Interviewer: What surface does this 79-residue minibinder cover on its target, the putative metal-dependent hydrolase H7C19_12040?

The target sequence is: MDDLRYPIGRFAYEGDVSPAQRESWIRDIATLPEALAEAVNGLTTAQLDTPYREGGWTVRQVVHHVGDSHMNSLIRFKLALTEENPTIKPYEEQLWAELTDTRSLSIEPSLTLISALHLRWVTLLESLSEADYARTFYHPGSGETVRLDRCLGTYSWHGKHHTAHITALRKRMGW

The starting binder is: SEIERAMESLKYRYKVFRRYADDDDRRLLRRLFRALIRILREDDDGDFEDNDRYRRLMRQWRRVLRRAMDNMPADSPFI

The predicted pose of the binder on its target:
Amino acid sequence: MDDLRYPIGRFAYEGDVSPAQRESWIRDIATLPEALAEAVNGLTTAQLDTPYREGGWTVRQVVHHVGDSHMNSLIRFKLALTEENPTIKPYEEQLWAELTDTRSLSIEPSLTLISALHLRWVTLLESLSEADYARTFYHPGSGETVRLDRCLGTYSWHGKHHTAHITALRKRMGW
Amino acid sequence: SEIERAMESLKYRYKVFRRYADDDDRRLLRRLFRALIRILREDDDGDFEDNDRYRRLMRQWRRVLRRAMDNMPADSPFI
Repeated sequence: MDDLRYPIGRFAYEGDVSPAQRESWIRDIATLPEALAEAVNGLTTAQLDTPYREGGWTVRQVVHHVGDSHMNSLIRFKLALTEENPTIKPYEEQLWAELTDTRSLSIEPSLTLISALHLRWVTLLESLSEADYARTFYHPGSGETVRLDRCLGTYSWHGKHHTAHITALRKRMGW
Repeated sequence: SEIERAMESLKYRYKVFRRYADDDDRRLLRRLFRALIRILREDDDGDFEDNDRYRRLMRQWRRVLRRAMDNMPADSPFI
């Protein structure tokens, strides 16, 4: 079950984030929209409505969730860059995933959203200084103060994590 | 304040995770929540993290939350 839940493992990174590591994570953010679009390319309605694991989200829900999650992340970056350790508002991703636009809508609007969102995100990420990457926000859900450089790493993983849910499902099913 | 942030985090996590806890864990979570909130409300100095009882209750709290997470449809909570 953990292999299905975490096909590329959990995010883990020890120590200070080097400039080289940041550059690698920014490249991951930059390439995610294309990788996700390729992972879902050619899937039928029935395939999109297949859970990536027993008890998990469908592929459709995963795609829309990536849009929701990464939209929230860009907002948190901007809050942390313009305020001193702001408290962000967590969202209930499990409840959001059941809303009509996530449950039933075609994936194309979210693929378009993710592409545009990530272009703006990468533009911002490439402009940030060392001091900017040390800025933080407070996440009341986790109870943690989160540095932007670690947030970058988390979302580099998060995009690949959900893409792997889809590509691993395709491999298992022979799609 | 640190106390207010800690209380906010406990309240949020209680609301979310109780939906995914089984009956025994829901009762445990409620007891832990009440005890932790009481410690925070009674802390005048902001040193609750040094309190041995607080630390012990938080360890139990985290274990219950981990069990509840196994029942969630999402595999990327709270990032």

Designer: A patchwork of loops and helices. The binder's first helix lies along target P90, E92 and the stretch from Y138 to S142. Its third helix ends near target R5, and its tail runs past target R53 and W57 toward Y155 and H158. Every structure and binding effect here is computed, not measured.

Interviewer: Each round changes the incumbent, the best binder so far. Does R13E+I79K make it stickier?

Designer: No, it is predicted to be far less sticky, with no reliable pose. Binder R13 hydrogen-bonds to the backbone of target G141 and S142, while binder I79 rests against target T154, Y155 and H158. Reversing one charge or putting another among those rings could be responsible.

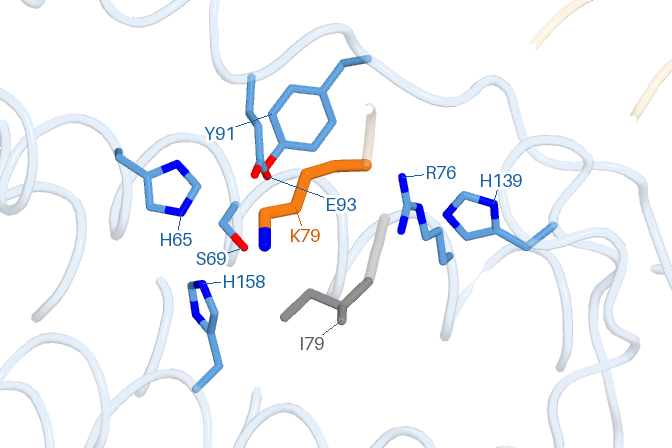
I79K, laid onto the earlier pose, near target R76, Y91, E93 and H158, with the old side chain gray, the new one orange and target residues blue. Throughout, dashed lines are the polar contacts of just the one model drawn; some don't hold up in repeat predictions, and the text doesn't count them.

Interviewer: Should I expect K15N+R19I to leave binding intact, or alter it?

Designer: Expect it to be much worse, again without a trustworthy pose. Both original residues, in the first helix, form salt bridges with target E92, and R19 also touches target L95. Neutral replacements probably leave that carboxylate short of partners.

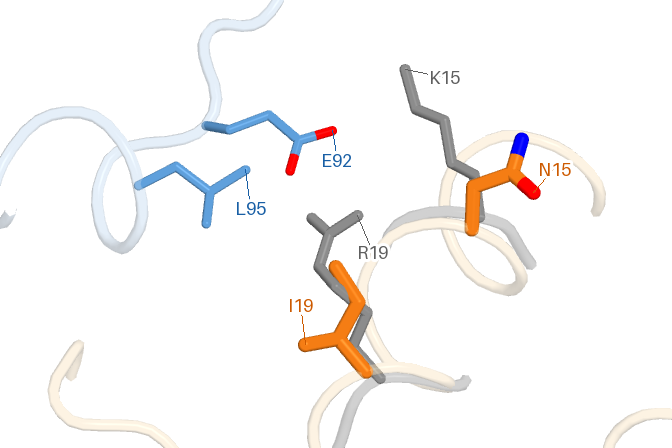
R19I and K15N with target E92 and L95.

Interviewer: Is R5D+M72Q a stronger binder than the incumbent, or a weaker one?

Designer: A far weaker one in the prediction, which cannot place it confidently. Binder R5 lies against target Y138, and tail residue M72 bonds to target R53. Their hydrogen bonds use binder backbone, so altered side-chain packing or charge may be the trouble.

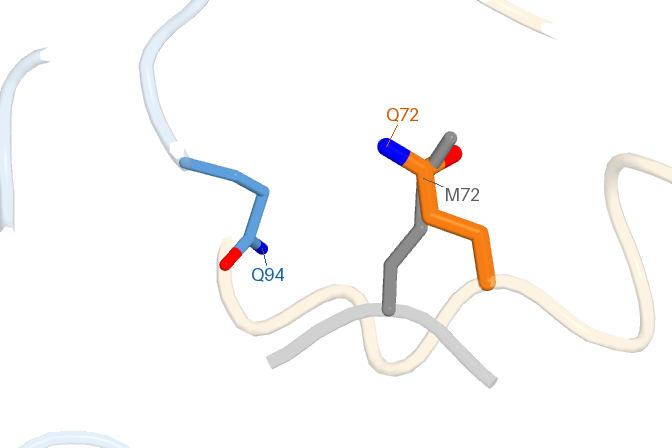
M72Q beside target Q94.

Interviewer: Does binding rise after E8L+F78G?

Designer: Yes, predicted binding rises, making this the incumbent. Leucine keeps the first helix's contact with target P140 and plausibly suits that nonpolar ring better than glutamate. In the tail, F78 only grazes the target, and glycine merely brushes target H139. Binder D75 also gains packing against target Y52. Neither change can take sole credit.

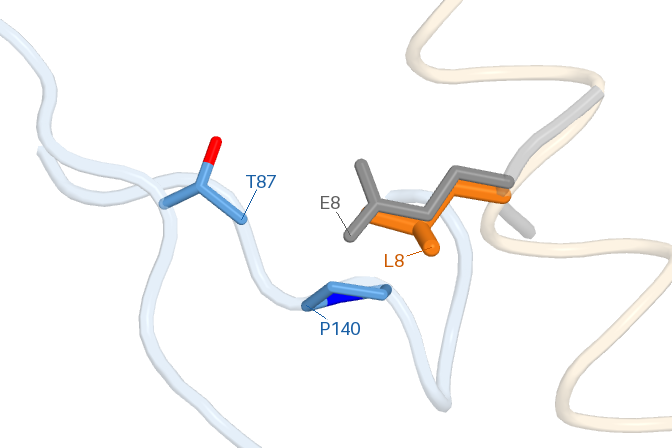
E8L with target T87 and P140.

Interviewer: Does Y12Q+R19W make it stickier?

Designer: No, the modelled binding is far poorer and the pose uncertain. Binder Y12 covers target P90 and G141 and hydrogen-bonds to the backbone of target Y91. Glutamine lacks that broad ring, and tryptophan cannot replace binder R19's salt bridge to target E92.

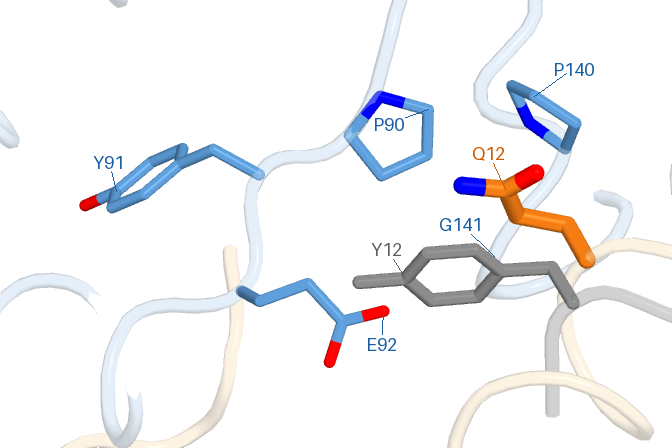
Y12Q among target P90, Y91, E92 and G141.

Interviewer: Would D75W+I79Q leave binding intact?

Designer: No, it is predicted to get much worse. Binder D75 forms salt bridges with target R5 and R53 and a hydrogen bond with target Y52, whereas tryptophan hardly engages anything. Q79 finds hydrogen bonds to target S69, Y91 and H158 but gives up isoleucine's packing. New polar contacts apparently cannot repay those losses.

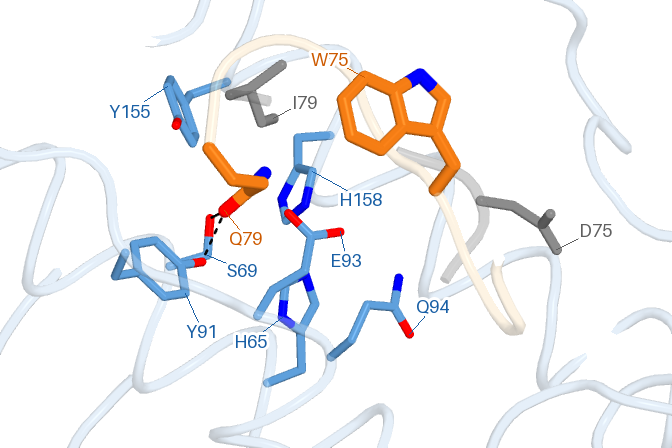
I79Q and D75W with target S69, Y91, E93 and H158.

Interviewer: Is V16L+G78S stronger or weaker?

Designer: Weaker, by prediction. Binder V16 sits against target E92, but neither leucine there nor serine in the tail holds a lasting contact. Binder K15 also loses its salt bridge to target E92, and Y12 shifts from target G141 to P140. The larger leucine may nudge the first helix out of place.

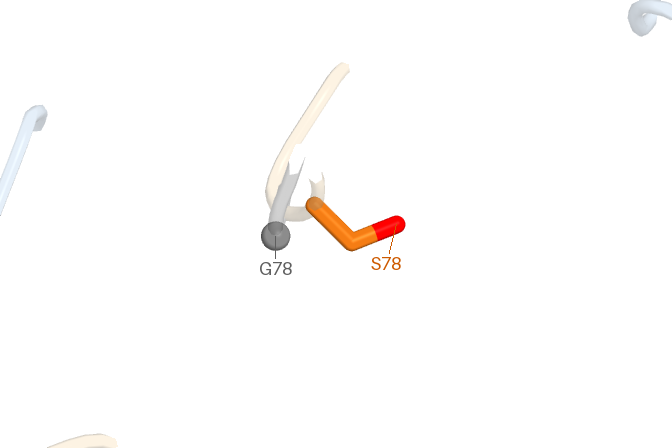
G78S, with no target residue near enough to draw.

Interviewer: Does binding rise with R19I+D75E+G78F?

Designer: No, computed binding falls steeply. I19 loses the bridge to target E92. E75 keeps its charge but loses both salt bridges, touching only target Y6, so side-chain length may matter there. F78 gains packing on target P90, H139 and G141 without rescuing the combination.

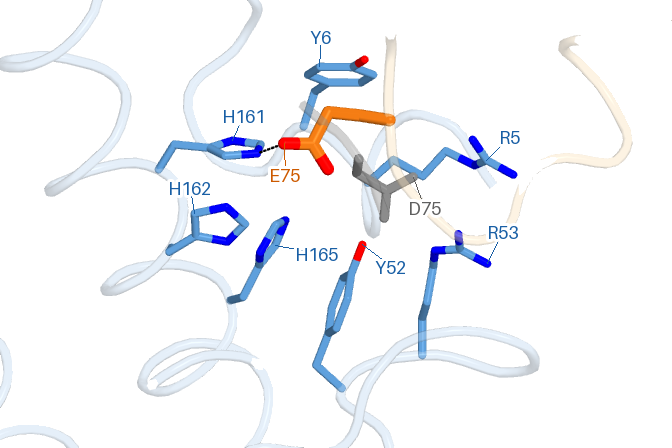
D75E with target R5, Y6, Y52 and R53.

Interviewer: Is it stickier with A74G?

Designer: Yes, it is predicted to be stickier, and becomes the incumbent. This tail position gives up packing on target W57 and E93 but keeps its backbone bond to target Q94. Neighboring binder P73 gains a backbone-to-backbone hydrogen bond with target W57. Glycine's small size and flexibility probably let the tail settle closer.

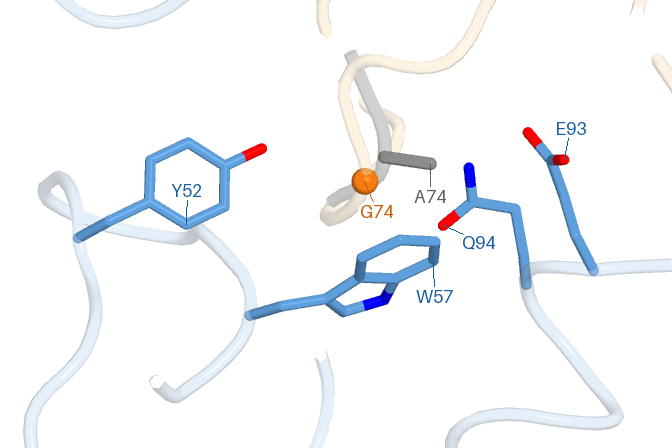
A74G with target Y52, W57, E93 and Q94.

Interviewer: Should I expect P73W+I79Y to alter binding?

Designer: Yes, expect it to worsen greatly, with no dependable pose. Binder P73 fits against target G56 and bonds through its backbone to target R53 and W57. Tryptophan removes proline's constraint and adds bulk, while tyrosine may overfill isoleucine's place beside target Y155.

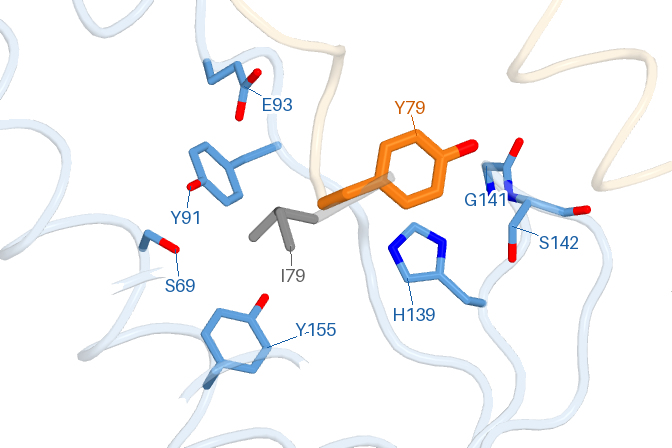
I79Y near target Y91, E93, H139 and Y155.

Interviewer: Is R13Y+M69K the stronger binder or the weaker?

Designer: Much the weaker, as modelled. Y13 still packs and hydrogen-bonds at target G141 and S142. Position 69, in the third helix, merely goes from skimming target R5 to skimming Y6. These contacts don't explain the drop.

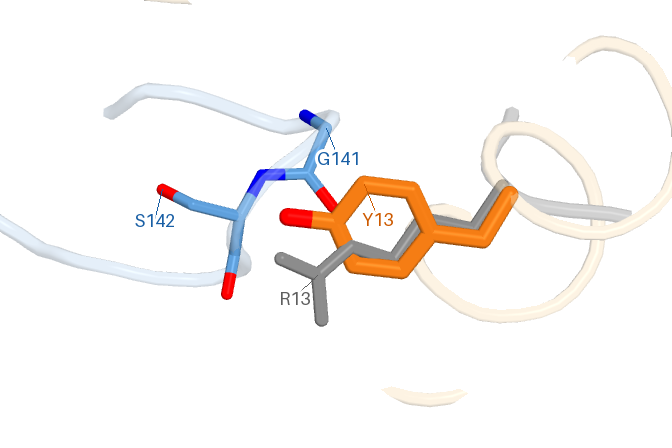
R13Y beside target G141 and S142.

Interviewer: Does binding rise after D70E?

Designer: No, predicted binding stays about flat, so the incumbent remains. This third-helix residue bonds to target R5 through its backbone, which glutamate does equally well. Binder I79 gains backbone bonds to target R76 and Y155, without evident benefit.

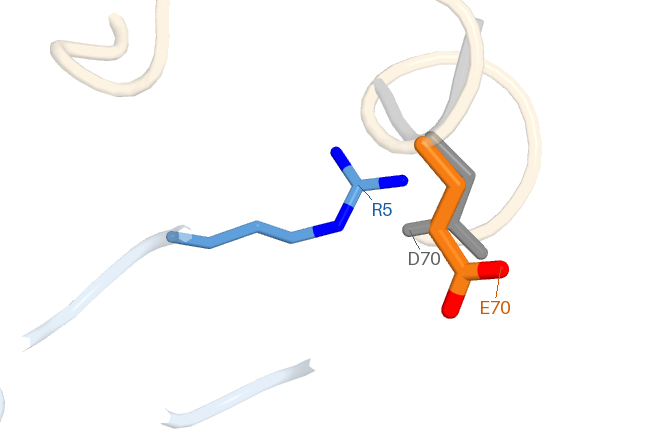
D70E beside target R5.

Interviewer: Does S9D+D70N+I79L make it stickier?

Designer: No, less sticky in the prediction. N70 keeps the backbone bond, and L79 keeps isoleucine's packing partners. D9, however, loses serine's hydrogen bond to the backbone of target P140 and touches G143 instead. Binder R5 also loses bonds to target N85 and T87. I suspect position 9, since aspartate ordinarily cannot donate to a carbonyl.

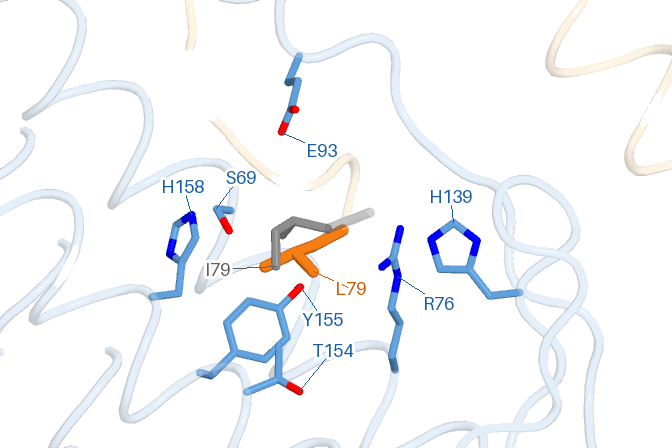
I79L with target R76, T154, Y155 and H158.

Interviewer: Would S76T+P77F leave binding intact, or alter it?

Designer: Alter it for the better, by prediction, giving a new incumbent. Position 76 trades a hydrogen bond with target H158 for packing on target W57 and H162 and a backbone bond to target Q94. Position 77 moves from target W157 to G141. Threonine's methyl and phenylalanine's flat ring may fit the tail more snugly, though their contributions are inseparable.

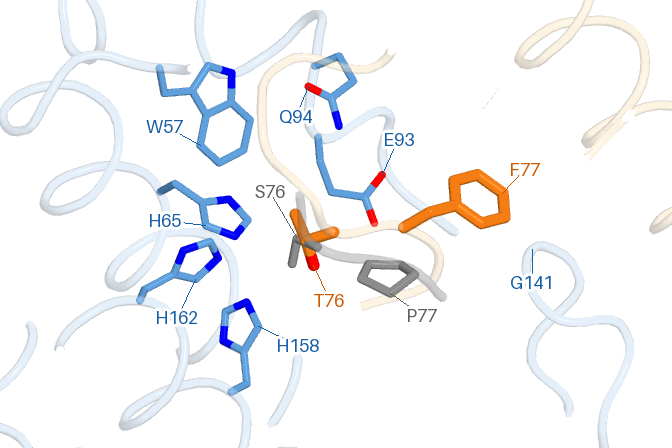
S76T and P77F with target W57, Q94, G141 and H162.

Interviewer: Is D70E+T76S+G78F stronger or weaker?

Designer: Neither; it is predicted to bind about equivalently, and the incumbent stays. E70 adds a salt bridge to target R5, S76 hydrogen-bonds to target H158 and H162, and F78 packs along target H139, G141 and S142. But position 76 leaves target W57, and binder Y12 and V16 leave target E92. Gains and losses seem to cancel.

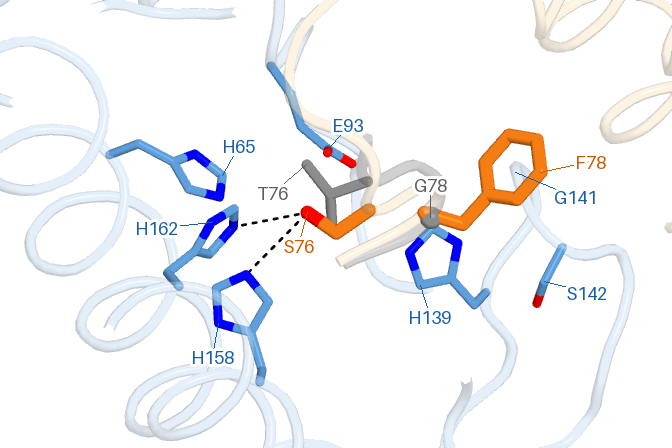
T76S and G78F with target H139, G141, H158 and H162.

Interviewer: Does binding rise after S9A?

Designer: No, computed binding falls. Alanine still touches target P140 but has no hydroxyl to bond with its backbone. This isolated change suggests the hydrogen bond matters, consistent with the earlier aspartate variant.

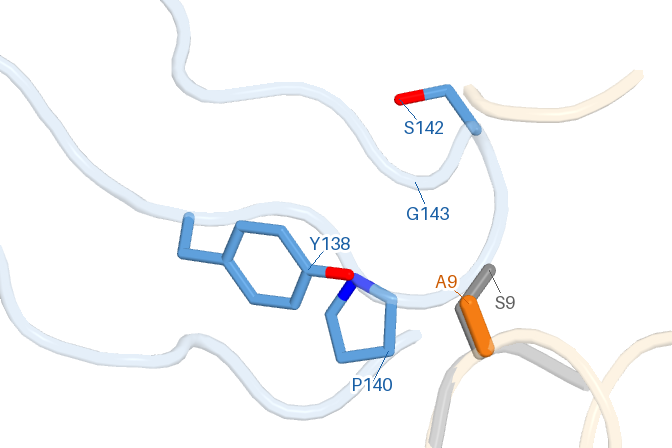
S9A with target Y138, P140 and G143.

Interviewer: Does R13Q+D52P+D70E make it stickier?

Designer: Yes, it is predicted to be stickier, and takes over as incumbent. Q13 keeps the bond to the backbone of target G141 but lets go of S142. Position 52, in the third helix, has no stable target contact either way, and E70 keeps its backbone bond to target R5. D70E alone is neutral earlier, which points toward the other two changes, but the contacts don't explain the gain.

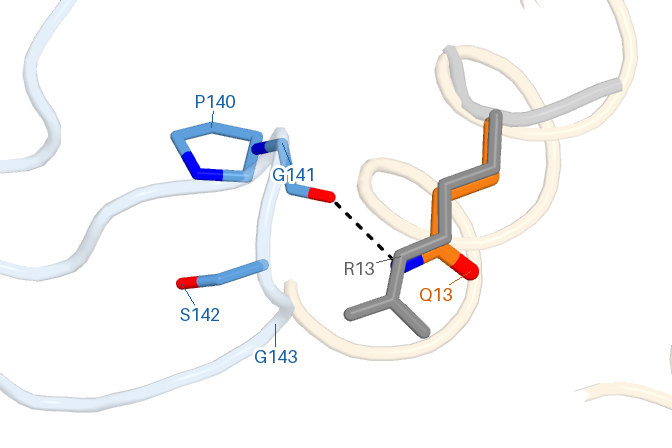
R13Q with target P140, G141, S142 and G143.

Interviewer: Which design is best overall?

Designer: That one, carrying E8L+R13Q+D52P+D70E+A74G+S76T+P77F+F78G. It is predicted to bind far better than the start, with a confidently modelled interface.

Its sequence is: SEIERAMLSLKYQYKVFRRYADDDDRRLLRRLFRALIRILREDDDGDFEDNPRYRRLMRQWRRVLRRAMENMPGDTFGI

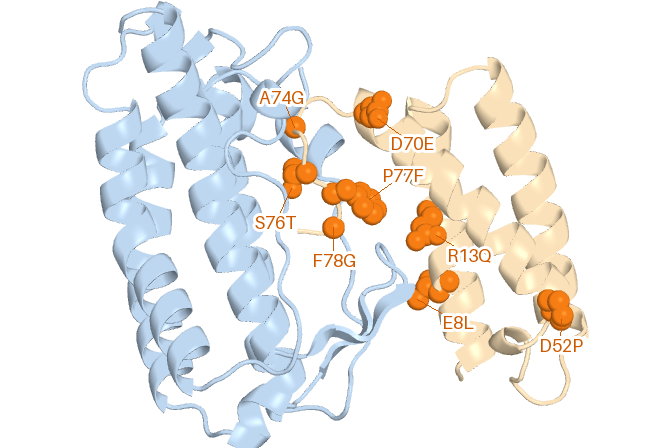
The whole final complex, with the target pale blue, the binder pale orange and side chains differing from the start as orange spheres.

Interviewer: What does this target want from a binder?

Designer: In the first helix, the predictions favor a small hydrogen-bond donor at binder position 9 for the backbone of target P140, with leucine at 8 alongside. They favor an aromatic at 12 over target P90 and G141, and positive residues at 15 and 19 flanking a compact valine at 16, all facing target E92. Binder R5 holds against target Y138, and glutamine at 13 suffices for target G141.

In the tail, they favor proline at 73 and glycine at 74 near target W57, a short aspartate at 75 between target R5 and R53, threonine and phenylalanine at 76 and 77, and an aliphatic residue at 79 against target Y155 and H158. Position 78 can accommodate glycine or phenylalanine, depending on its neighbors.

Avoid removing the serine hydroxyl, stripping the charges facing target E92, enlarging position 75, or placing polar or bulky residues at 79. The evidence is clearest for S9 and G74, since the other preferences rest on contacts and combined changes.